A phenylalanine on a strand of the target, within reach of both a strand and the helix of the binder, was the landmark of this site. The target was a sirohydrochlorin cobaltochelatase protein from Nitrososphaerota, and the design was a 65-residue minibinder. However plausible they look, all structures and binding effects here were computed, not measured.

Target sequence: MLFRIAVTDTMKLQKDTEVKFLITKPMSMHKTLVDIVENRIATTLKENNVTWPNKDVDVMIIGHGSKDPNAQMSLNYIVDELKDSYRNVSRCWLEIEQPDIFEGIKKCEKDEPKVLIIVFYFLHEGAHVKTDINNDLIPALKDSSLKDVFITKHIGTDEKIIDLIIERAKEVEDAN

Starting design: MIIEVEDEEFIIQAAAKLEDGKLYMFIEDIDKGEFRIVTVMNKIKEEEFTEENVIKYMKEAKKNL

In silico complex, binder last:
């Protein structure tokens, strides 16, 4: 004879408890984001056999664009932190804000770089991001005089981002 | 992974369940350009660490943002 009734009663007692979250402030991630961006640039330089020192490398960072001015301040902070590491560091936006990709590429042409690294600042390849890249970035590059242009891989697929998340989360938990 | 809540897009850039039983999510609010870590303080089992549950937790966490 098998027990059937006890299993049914046990399952009736299961219910979800209220979920509790710990959520960090946005500004707590800026230094970590600088480190992630530097790592992606270094990886891209290595993968493309670039032999110039970083002080001879130009970087342009592409953000998504937002109606919220705080997004511009956040990306400008990243740019400012990188300026001491590279020859020229600039940024532009996929949508909404100025400079756009076309204006950003024109500025990079005027700087006459030996190499330009384009960083997709946490741009996930969704339908509208892919469309903006194909309609704006690719044509602007093709129409430009730039020769050695390399684009970083999407940052969100980097295994090191998980390690940085763990390190930062532990610091926040310990402070509380 | 991209999710949309009330016409606002979020990217869950990474999610990990650690040995303490908690779920950690690194998220981006694309419209604001803001990055945060969201920790589910409740302990979860390994079999509960699924894409569907990560999305569920992120949608619920949005109510606290």
């Amino acid at each position: 004879m098998l027990f059937r009734i006890a299993v049914t009663d046990t399952m009736k007692l299961q219910k979800d408890t209220e979920v509790k979250f710990l959520i960090t402030k946005p500004m707590s991630m800026h230094k970590t984001l600088v480190d992630i961006v530097e790592n992606r640039i270094a990886t891209t330089l290595k993968e493309n056999n670039v032999t110039w020192p970083n002080k001879d490398v130009d970087v342009m960072i592409i953000g998504h664009g937002s109606k919220d001015p705080n997004a511009q301040m956040s990306l400008n902070y990243i740019v400012d932190e990188l300026k001491d590491s590279y020859r020229n560091v600039s940024r532009c936006w996929l949508e909404i804000e100025q400079p756009d990709i076309f204006e950003g590429i024109k500025k990079c042409e005027k700087d006459e770089p030996k190499v330009l690294i384009i960083v997709f600042y946490f741009l996930h390849e969704g339908a509208h991001v892919k469309t903006d890249i194909n309609n704006d970035l690719i044509p602007a590059l093709k129409d430009s005089s730039l020769k050695d242009v390399f684009i970083t891989k999407h940052i969100g697929t980097d295994e090191k981002i998980i390690d940085l998340i763990i390190e930062r989360a532990k610091e926040v938990e310990d402070a509380n | 992974m991209i999710i949309e809540v009330e016409d606002e897009e979020f990217i869950i850039q990474a999610a990990a369940k650690l040995e303490d039983g908690k779920l950690y999510m690194f998220i981006e609010d694309i419209d604001k350009g803001e990055f945060r870590i969201v920790t589910v303080m409740n302990k979860i089992k390994e079999e509960e660490f699924t894409e569907e549950n990560v999305i569920k937790y992120m949608k619920e966490a949005k109510k606290n943002l």

At the start, the binder's fourth strand and the following loop paired with the target's backbone from Lys20 to Thr24, a stretch that included the landmark, Phe21. Binder Phe26 and Phe35 met a hydrophobic surface around target Met29. Each step made its swaps on the incumbent, the best design up to that point.

Given K32Y/E60A, the variant was expected to fall far short of the starting design in binding the target. Binder Lys32 had only grazed target Asp68, Asn70 and Ala71, while binder Glu60 had rested against target Phe21. The variant could not be placed reliably, so there were no new contacts to explain the loss.

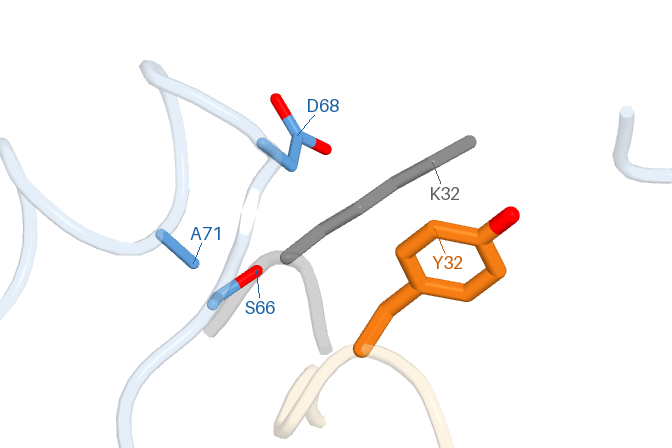
K32Y is shown near target Ser66, Asp68 and Ala71, with the old side chain gray, the new one orange and the target's residues blue. Throughout, dashed lines are the polar contacts of just the one model drawn; the discussion ignores those that don't recur across predictions.

With the starting design as the baseline, Q13Y/N64Y raised predicted affinity, and the variant became the incumbent. Binder Gln13 had touched target Phe122; in a shifted pose, the tyrosine met target Leu33 and Tyr121. On the binder's helix, Asn64 had hardly reached the target, whereas Tyr64 lay against target Thr10, Leu13, Gln14 and Phe21. Both rings plausibly covered more hydrophobic surface than the amides had, though their contributions could not be separated.

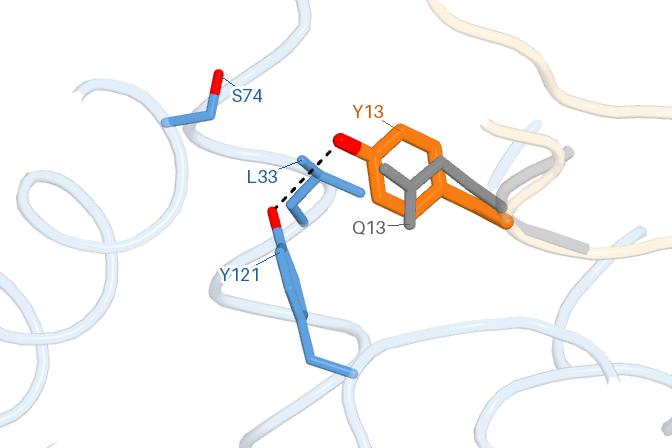
Q13Y is shown with target Leu33, Ser74 and Tyr121, the old binder laid onto the new pose.

Against the target, the R36H/T39I/M41K variant performed better than the incumbent in the predictions, and all three swaps were carried forward. On the binder's fourth strand, Ile39 kept threonine's backbone hydrogen bond to target Leu22 and added packing against that residue and target Phe3. Binder His36 reproduced arginine's contacts, and Lys41 kept methionine's except for target Phe21. A nonpolar, strand-favoring side chain at position 39 was a reasonable explanation, but it was not tested alone.

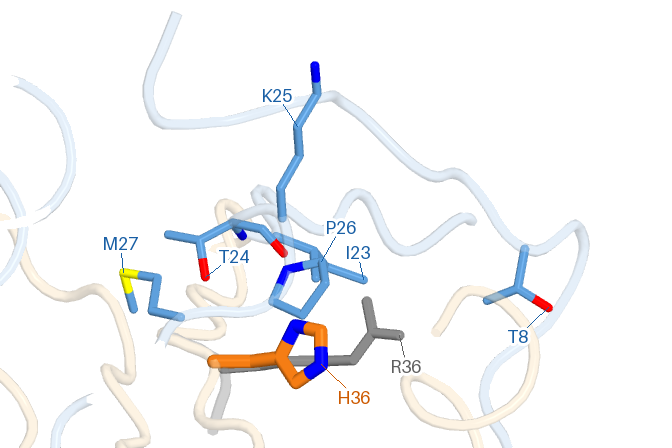
R36H is shown with target Thr8 and the stretch from Ile23 to Met27.

The predicted verdict on I37L/V38A/E51S was strongly affinity-reducing. Binder Ile37 had nestled among target Phe3, Thr24, Met27, Ile165 and Ile166; leucine kept the hydrogen bonds to Thr24 but lost that packing. Binder Ala38 scarcely reached target Ile23, which valine had covered, and binder position 51 stayed marginal. The strand apparently needed well-fitted side chains as well as backbone pairing.

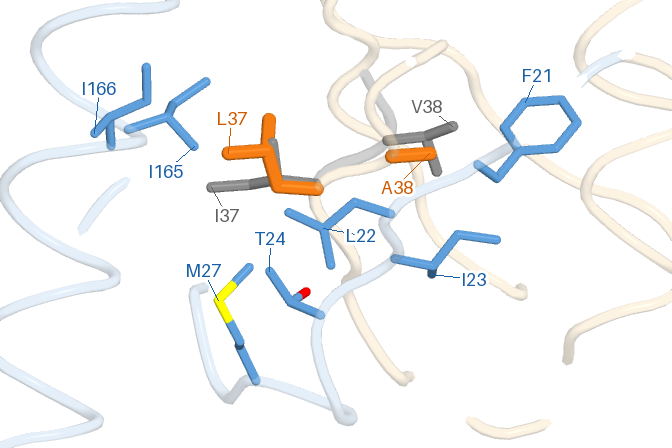
I37L/V38A is shown with target Phe21 to Thr24, Met27, Ile165 and Ile166.

Given I30L/D31E, the variant was expected to surpass the incumbent in binding, and it took over that role. In this binder loop, Ile30 had leaned on target Asn70 and Ala71; leucine met target Asp68 and Ala71 and hydrogen-bonded to Asn70 through its backbone. Binder Asp31 had sat close to the like charge of target Asp68, whereas Glu31 made a backbone hydrogen bond to target Asn70. Less repulsion and better hydrogen bonding may both have helped.

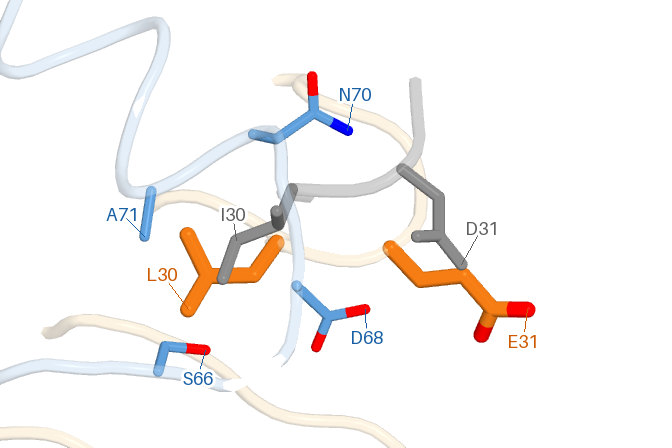
I30L/D31E is shown with target Ser66, Asp68, Asn70 and Ala71.

Relative to the incumbent, E28Q/E60L kept predicted affinity at about baseline, and neither swap was adopted. Binder Gln28 preserved glutamate's hydrogen bond to target Ser74, and binder Leu60 lay against target Phe21 as glutamate had. Neither contact seemed to require a negative charge.

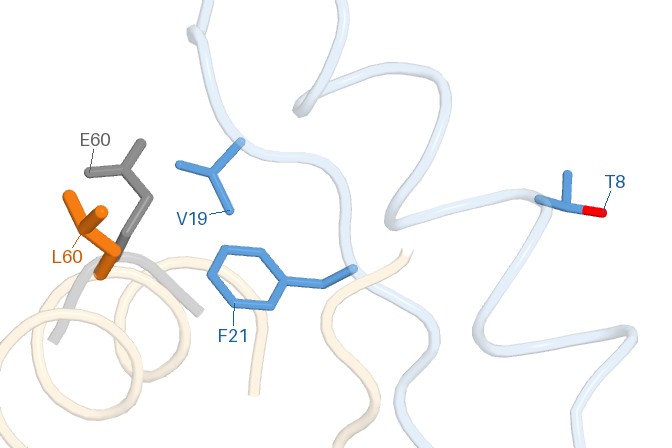
E60L is shown with target Thr8, Val19 and Phe21.

In modelled binding, the I12V/N42Q variant performed worse than the incumbent. Binder Val12 retained isoleucine's backbone pairing and packing with target Leu123. Binder Asn42 had hydrogen-bonded to the backbone of target Glu18 and Lys20, and glutamine kept only the bond to Lys20. The shorter amide may have fitted this stretch better, although the valine could have shared the blame.

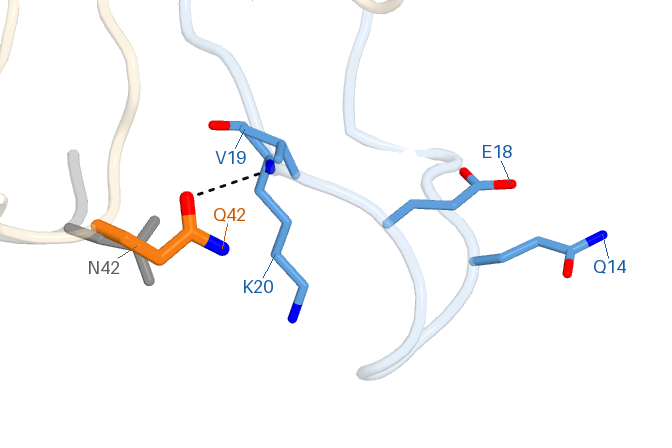
N42Q is shown with target Gln14, Glu18, Val19 and Lys20.

E28Q/I55K was computed to be strongly affinity-reducing. The pose shifted, binder residue 28 lost its hydrogen bond to target Ser74, and binder Met1 came away from target Leu123. Binder position 55 had no lasting target contact before or after. Since E28Q had been tolerated alongside E60L, suspicion fell on the lysine, whose charge may have disturbed how the binder's helix sat in its own fold.

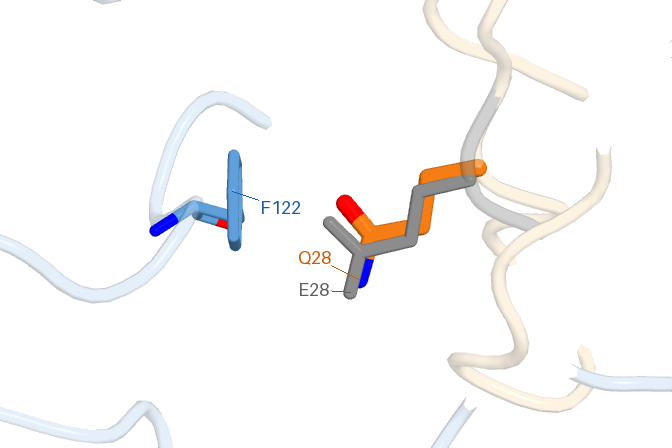
E28Q is shown with target Phe122, the old binder laid onto the new pose.

Given F26L/E28Q/E60L, the variant was expected to bind far less well than the incumbent. Binder Phe26, on the third strand, had spanned target Met29, Leu33, Ile36 and Ile165, while leucine reached only Met29 and Ile165. The other two swaps kept their contacts with target Ser74 and Phe21 and had been neutral as a pair, which singled out F26L. The broad aromatic ring probably filled a space that leucine could not.

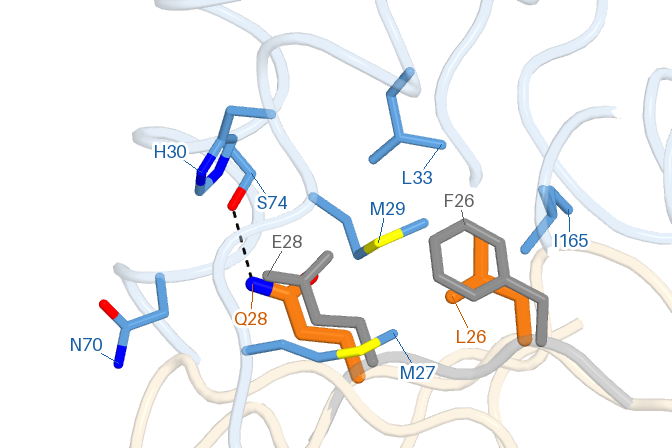
F26L/E28Q is shown among target residues including Met29, Leu33, Ser74 and Ile165.

With the incumbent as the baseline, I12V/Y64Q sharply lowered predicted affinity. Binder Tyr64 had by then settled against target Ala6 and Phe21, with a hydrogen bond to the backbone of target Val7; glutamine kept only the Phe21 contact. Binder Val12 also lost its backbone bond to target Leu123 this time. The drop exceeded that of the earlier step containing I12V, suggesting that the tyrosine mattered.

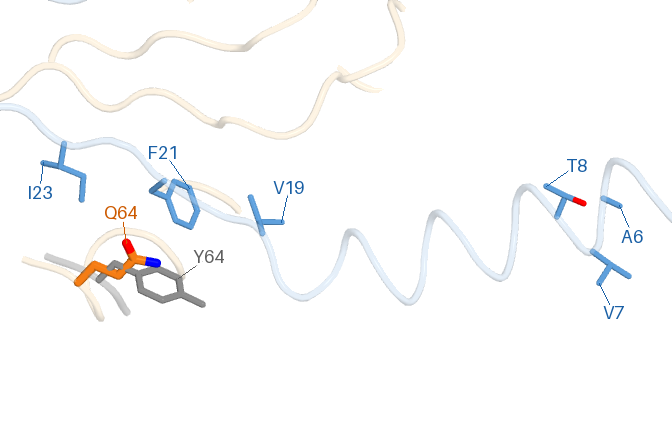
Y64Q is shown with target Ala6, Val7, Thr8, Val19, Phe21 and Ile23.

Against the target, the Y57L/E60L variant was predicted to perform far worse than the incumbent. On the binder's helix, Leu57 kept tyrosine's contact with target Val19 and added target Leu13, while binder Leu60 reached target Met11 as well as Phe21. These contacts did not explain the loss. Earlier tolerance of E60L made removal of Tyr57 the likelier cause.

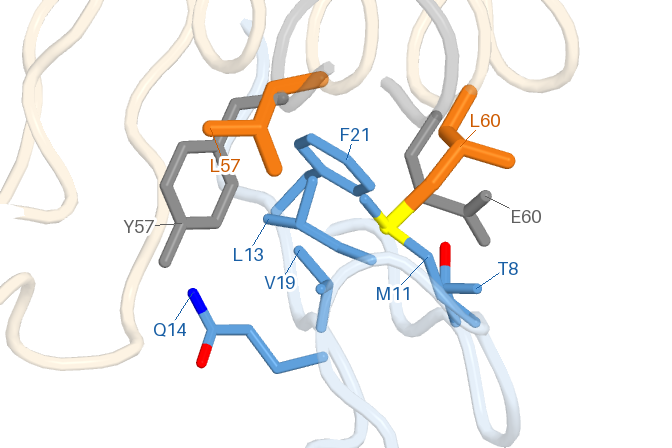
Y57L/E60L is shown with target Thr8, Met11, Leu13, Gln14, Val19 and Phe21.

The prediction classed A15E/L18E as strongly affinity-reducing. On the binder's second strand, Ala15 had skimmed the target and Leu18 had rested against target Glu159 and Ile162. Neither glutamate held a contact, and in the shifted pose binder Met1 and Ile12 lost their backbone pairing with target Leu123. New negative charges probably suited this partly acidic, partly hydrophobic patch poorly.

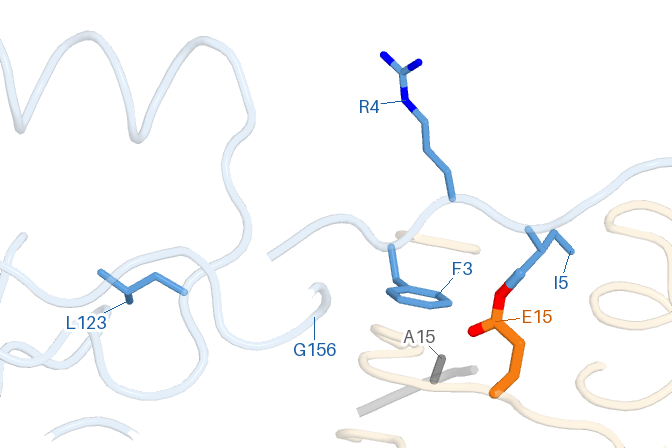
A15E is shown with target Phe3, Arg4, Ile5, Leu123 and Gly156.

Given A15V/K41M/N42Q, the variant was expected to fall short of the incumbent in binding. Binder Val15 went beyond alanine's light touch, meeting target Leu123 and pairing with the backbone of target Gly156, and binder Met41 regained target Phe21. Binder Gln42, however, lost asparagine's hydrogen bonds to target Glu18 and Lys20. A second setback involving N42Q strengthened the case for asparagine without proving it.

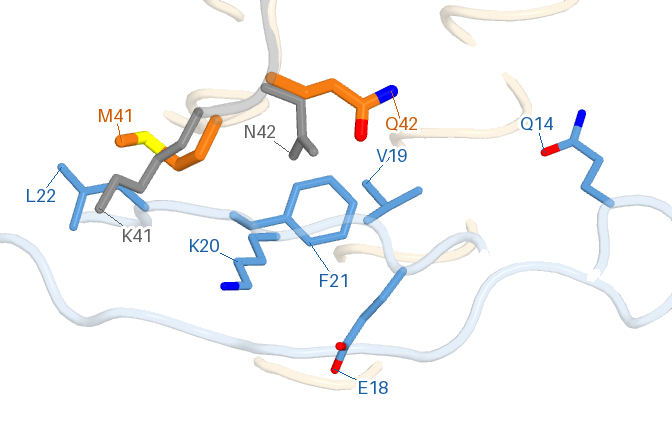
K41M/N42Q is shown with target Gln14 and the stretch from Glu18 to Leu22.

Compared with the incumbent, I2V/A15K/E51H lowered computed affinity. Binder Lys15 reached target Leu123, Gly156 and Ile161, but binder Val2 lost isoleucine's contact with target His64, and binder His51 gave up an already faint contact. The pose shifted, breaking the hydrogen bonds from binder Met1 and Glu9 to target Leu123 and Ser66, respectively. Those losses may have outweighed whatever the lysine added.

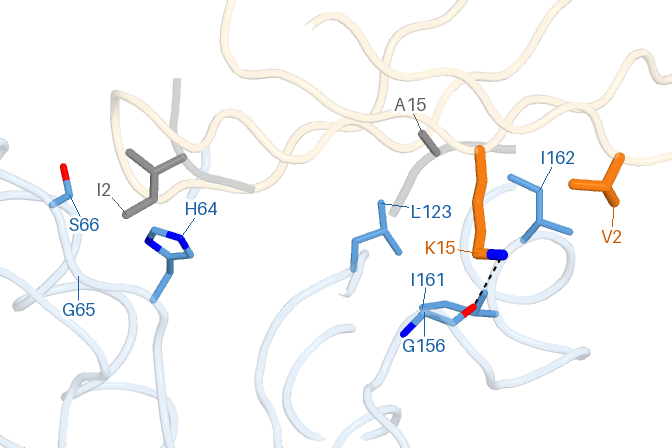
I2V/A15K is shown among target residues including His64, Leu123, Gly156 and Ile161.

The M1L/A15W/Y57F variant performed worse than the incumbent in predicted binding. Binder Leu1 and Trp15 both touched target His124, with the tryptophan also on target Thr157, while binder Phe57 kept tyrosine's contact with target Val19. Binder residues 1 and 12 both lost their hold on target Leu123. A bulky ring in place of alanine may have crowded that pairing, though M1L could also have loosened it.

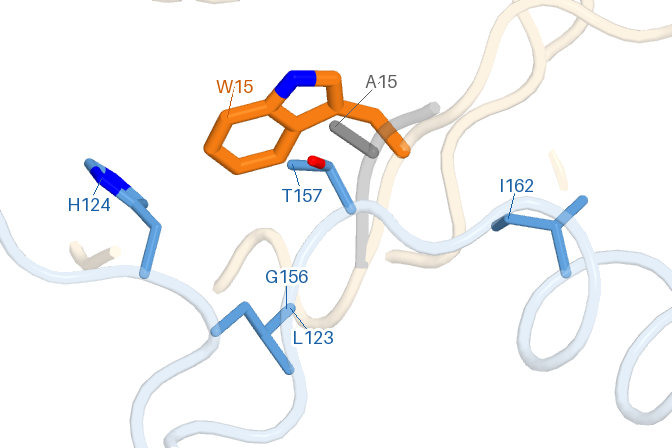
A15W is shown with target Leu123, His124, Gly156, Thr157 and Ile162.

For E19N/Y24V, the computed verdict was strongly affinity-reducing. Binder Asn19 removed a like-charge encounter with target Glu159. On the binder's third strand, however, Tyr24 had covered target Ile162 and Ile166, and valine met target Ala169 instead. The pose shifted and binder Leu18 lost its contacts too. Losing the large ring plausibly cost more than the charge relief, or a regained salt bridge from binder Lys22 to target Glu173, could repay.

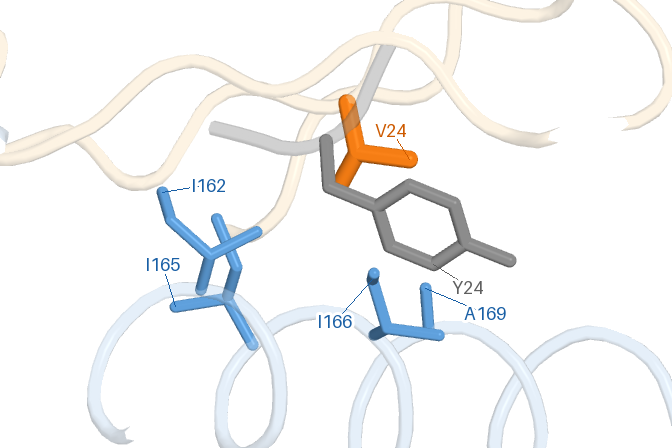
Y24V is shown with target Ile162, Ile165, Ile166 and Ala169.

Given E28M/Y57M, the variant was expected to trail the incumbent in binding by a wide margin. Binder Glu28 had hydrogen-bonded to target Ser74, and binder Tyr57 had lain against target Val19. Methionine offered neither a good hydrogen-bonding group nor a ring, but no dependable pose emerged to show which change mattered.

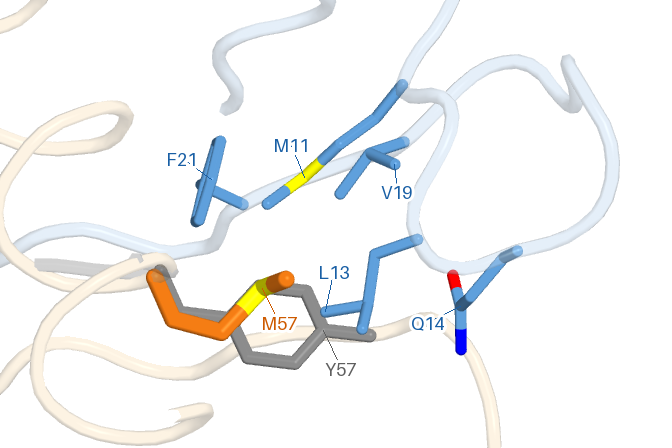
Y57M is shown with target Met11, Leu13, Gln14, Val19 and Phe21, the variant laid onto the earlier design's pose.

The best design overall carried Q13Y/I30L/D31E/R36H/T39I/M41K/N64Y. It was predicted to bind far better than the starting design, and its interface was modelled with confidence.

Final design: MIIEVEDEEFIIYAAAKLEDGKLYMFIEDLEKGEFHIVIVKNKIKEEEFTEENVIKYMKEAKKYL

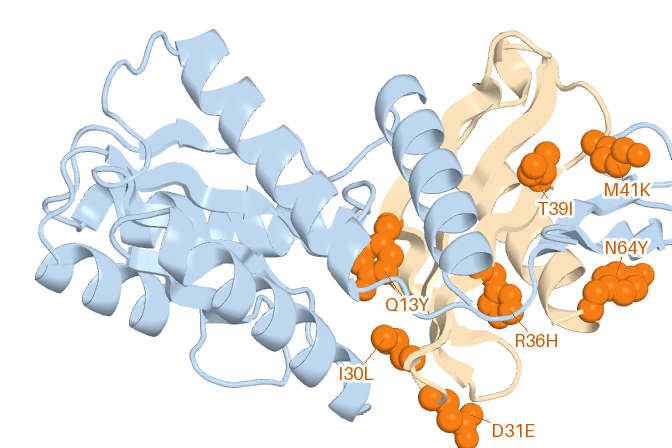
The whole final complex is shown with the target pale blue, the binder pale orange and the side chains that differ from the start as orange spheres.

The predictions favored a binder that paired its backbone with target Lys20 to Met27 and backed that pairing with branched hydrophobic side chains, namely binder Ile37, Val38 and Ile39, followed by the short amide of Asn42. They also favored a second backbone anchor, from binder Met1 and Ile12 to target Leu123. Aromatic side chains appeared to carry much of the rest. The clearest case was binder Phe26, between target Met29, Leu33, Ile36 and Ile165. Combined swaps also supported binder Tyr13 near target Leu33, binder Tyr24 on target Ile162 and Ile166, and binder Tyr57 and Tyr64 around target Val19 and Phe21. At the polar edge, the preferred design had a hydrogen-bonding side chain at binder position 28 for target Ser74, with the backbone of binder Leu30 and Glu31 reaching target Asn70.

The predictions disfavored variants that replaced those rings with smaller side chains, reshaped the fourth strand's hydrophobic residues, or put charge at binder positions 18 or 55. No variant that enlarged binder Ala15 came out ahead, although each carried other swaps. Added contacts were a poor guide to predicted affinity when established hydrogen bonds were lost in the same step.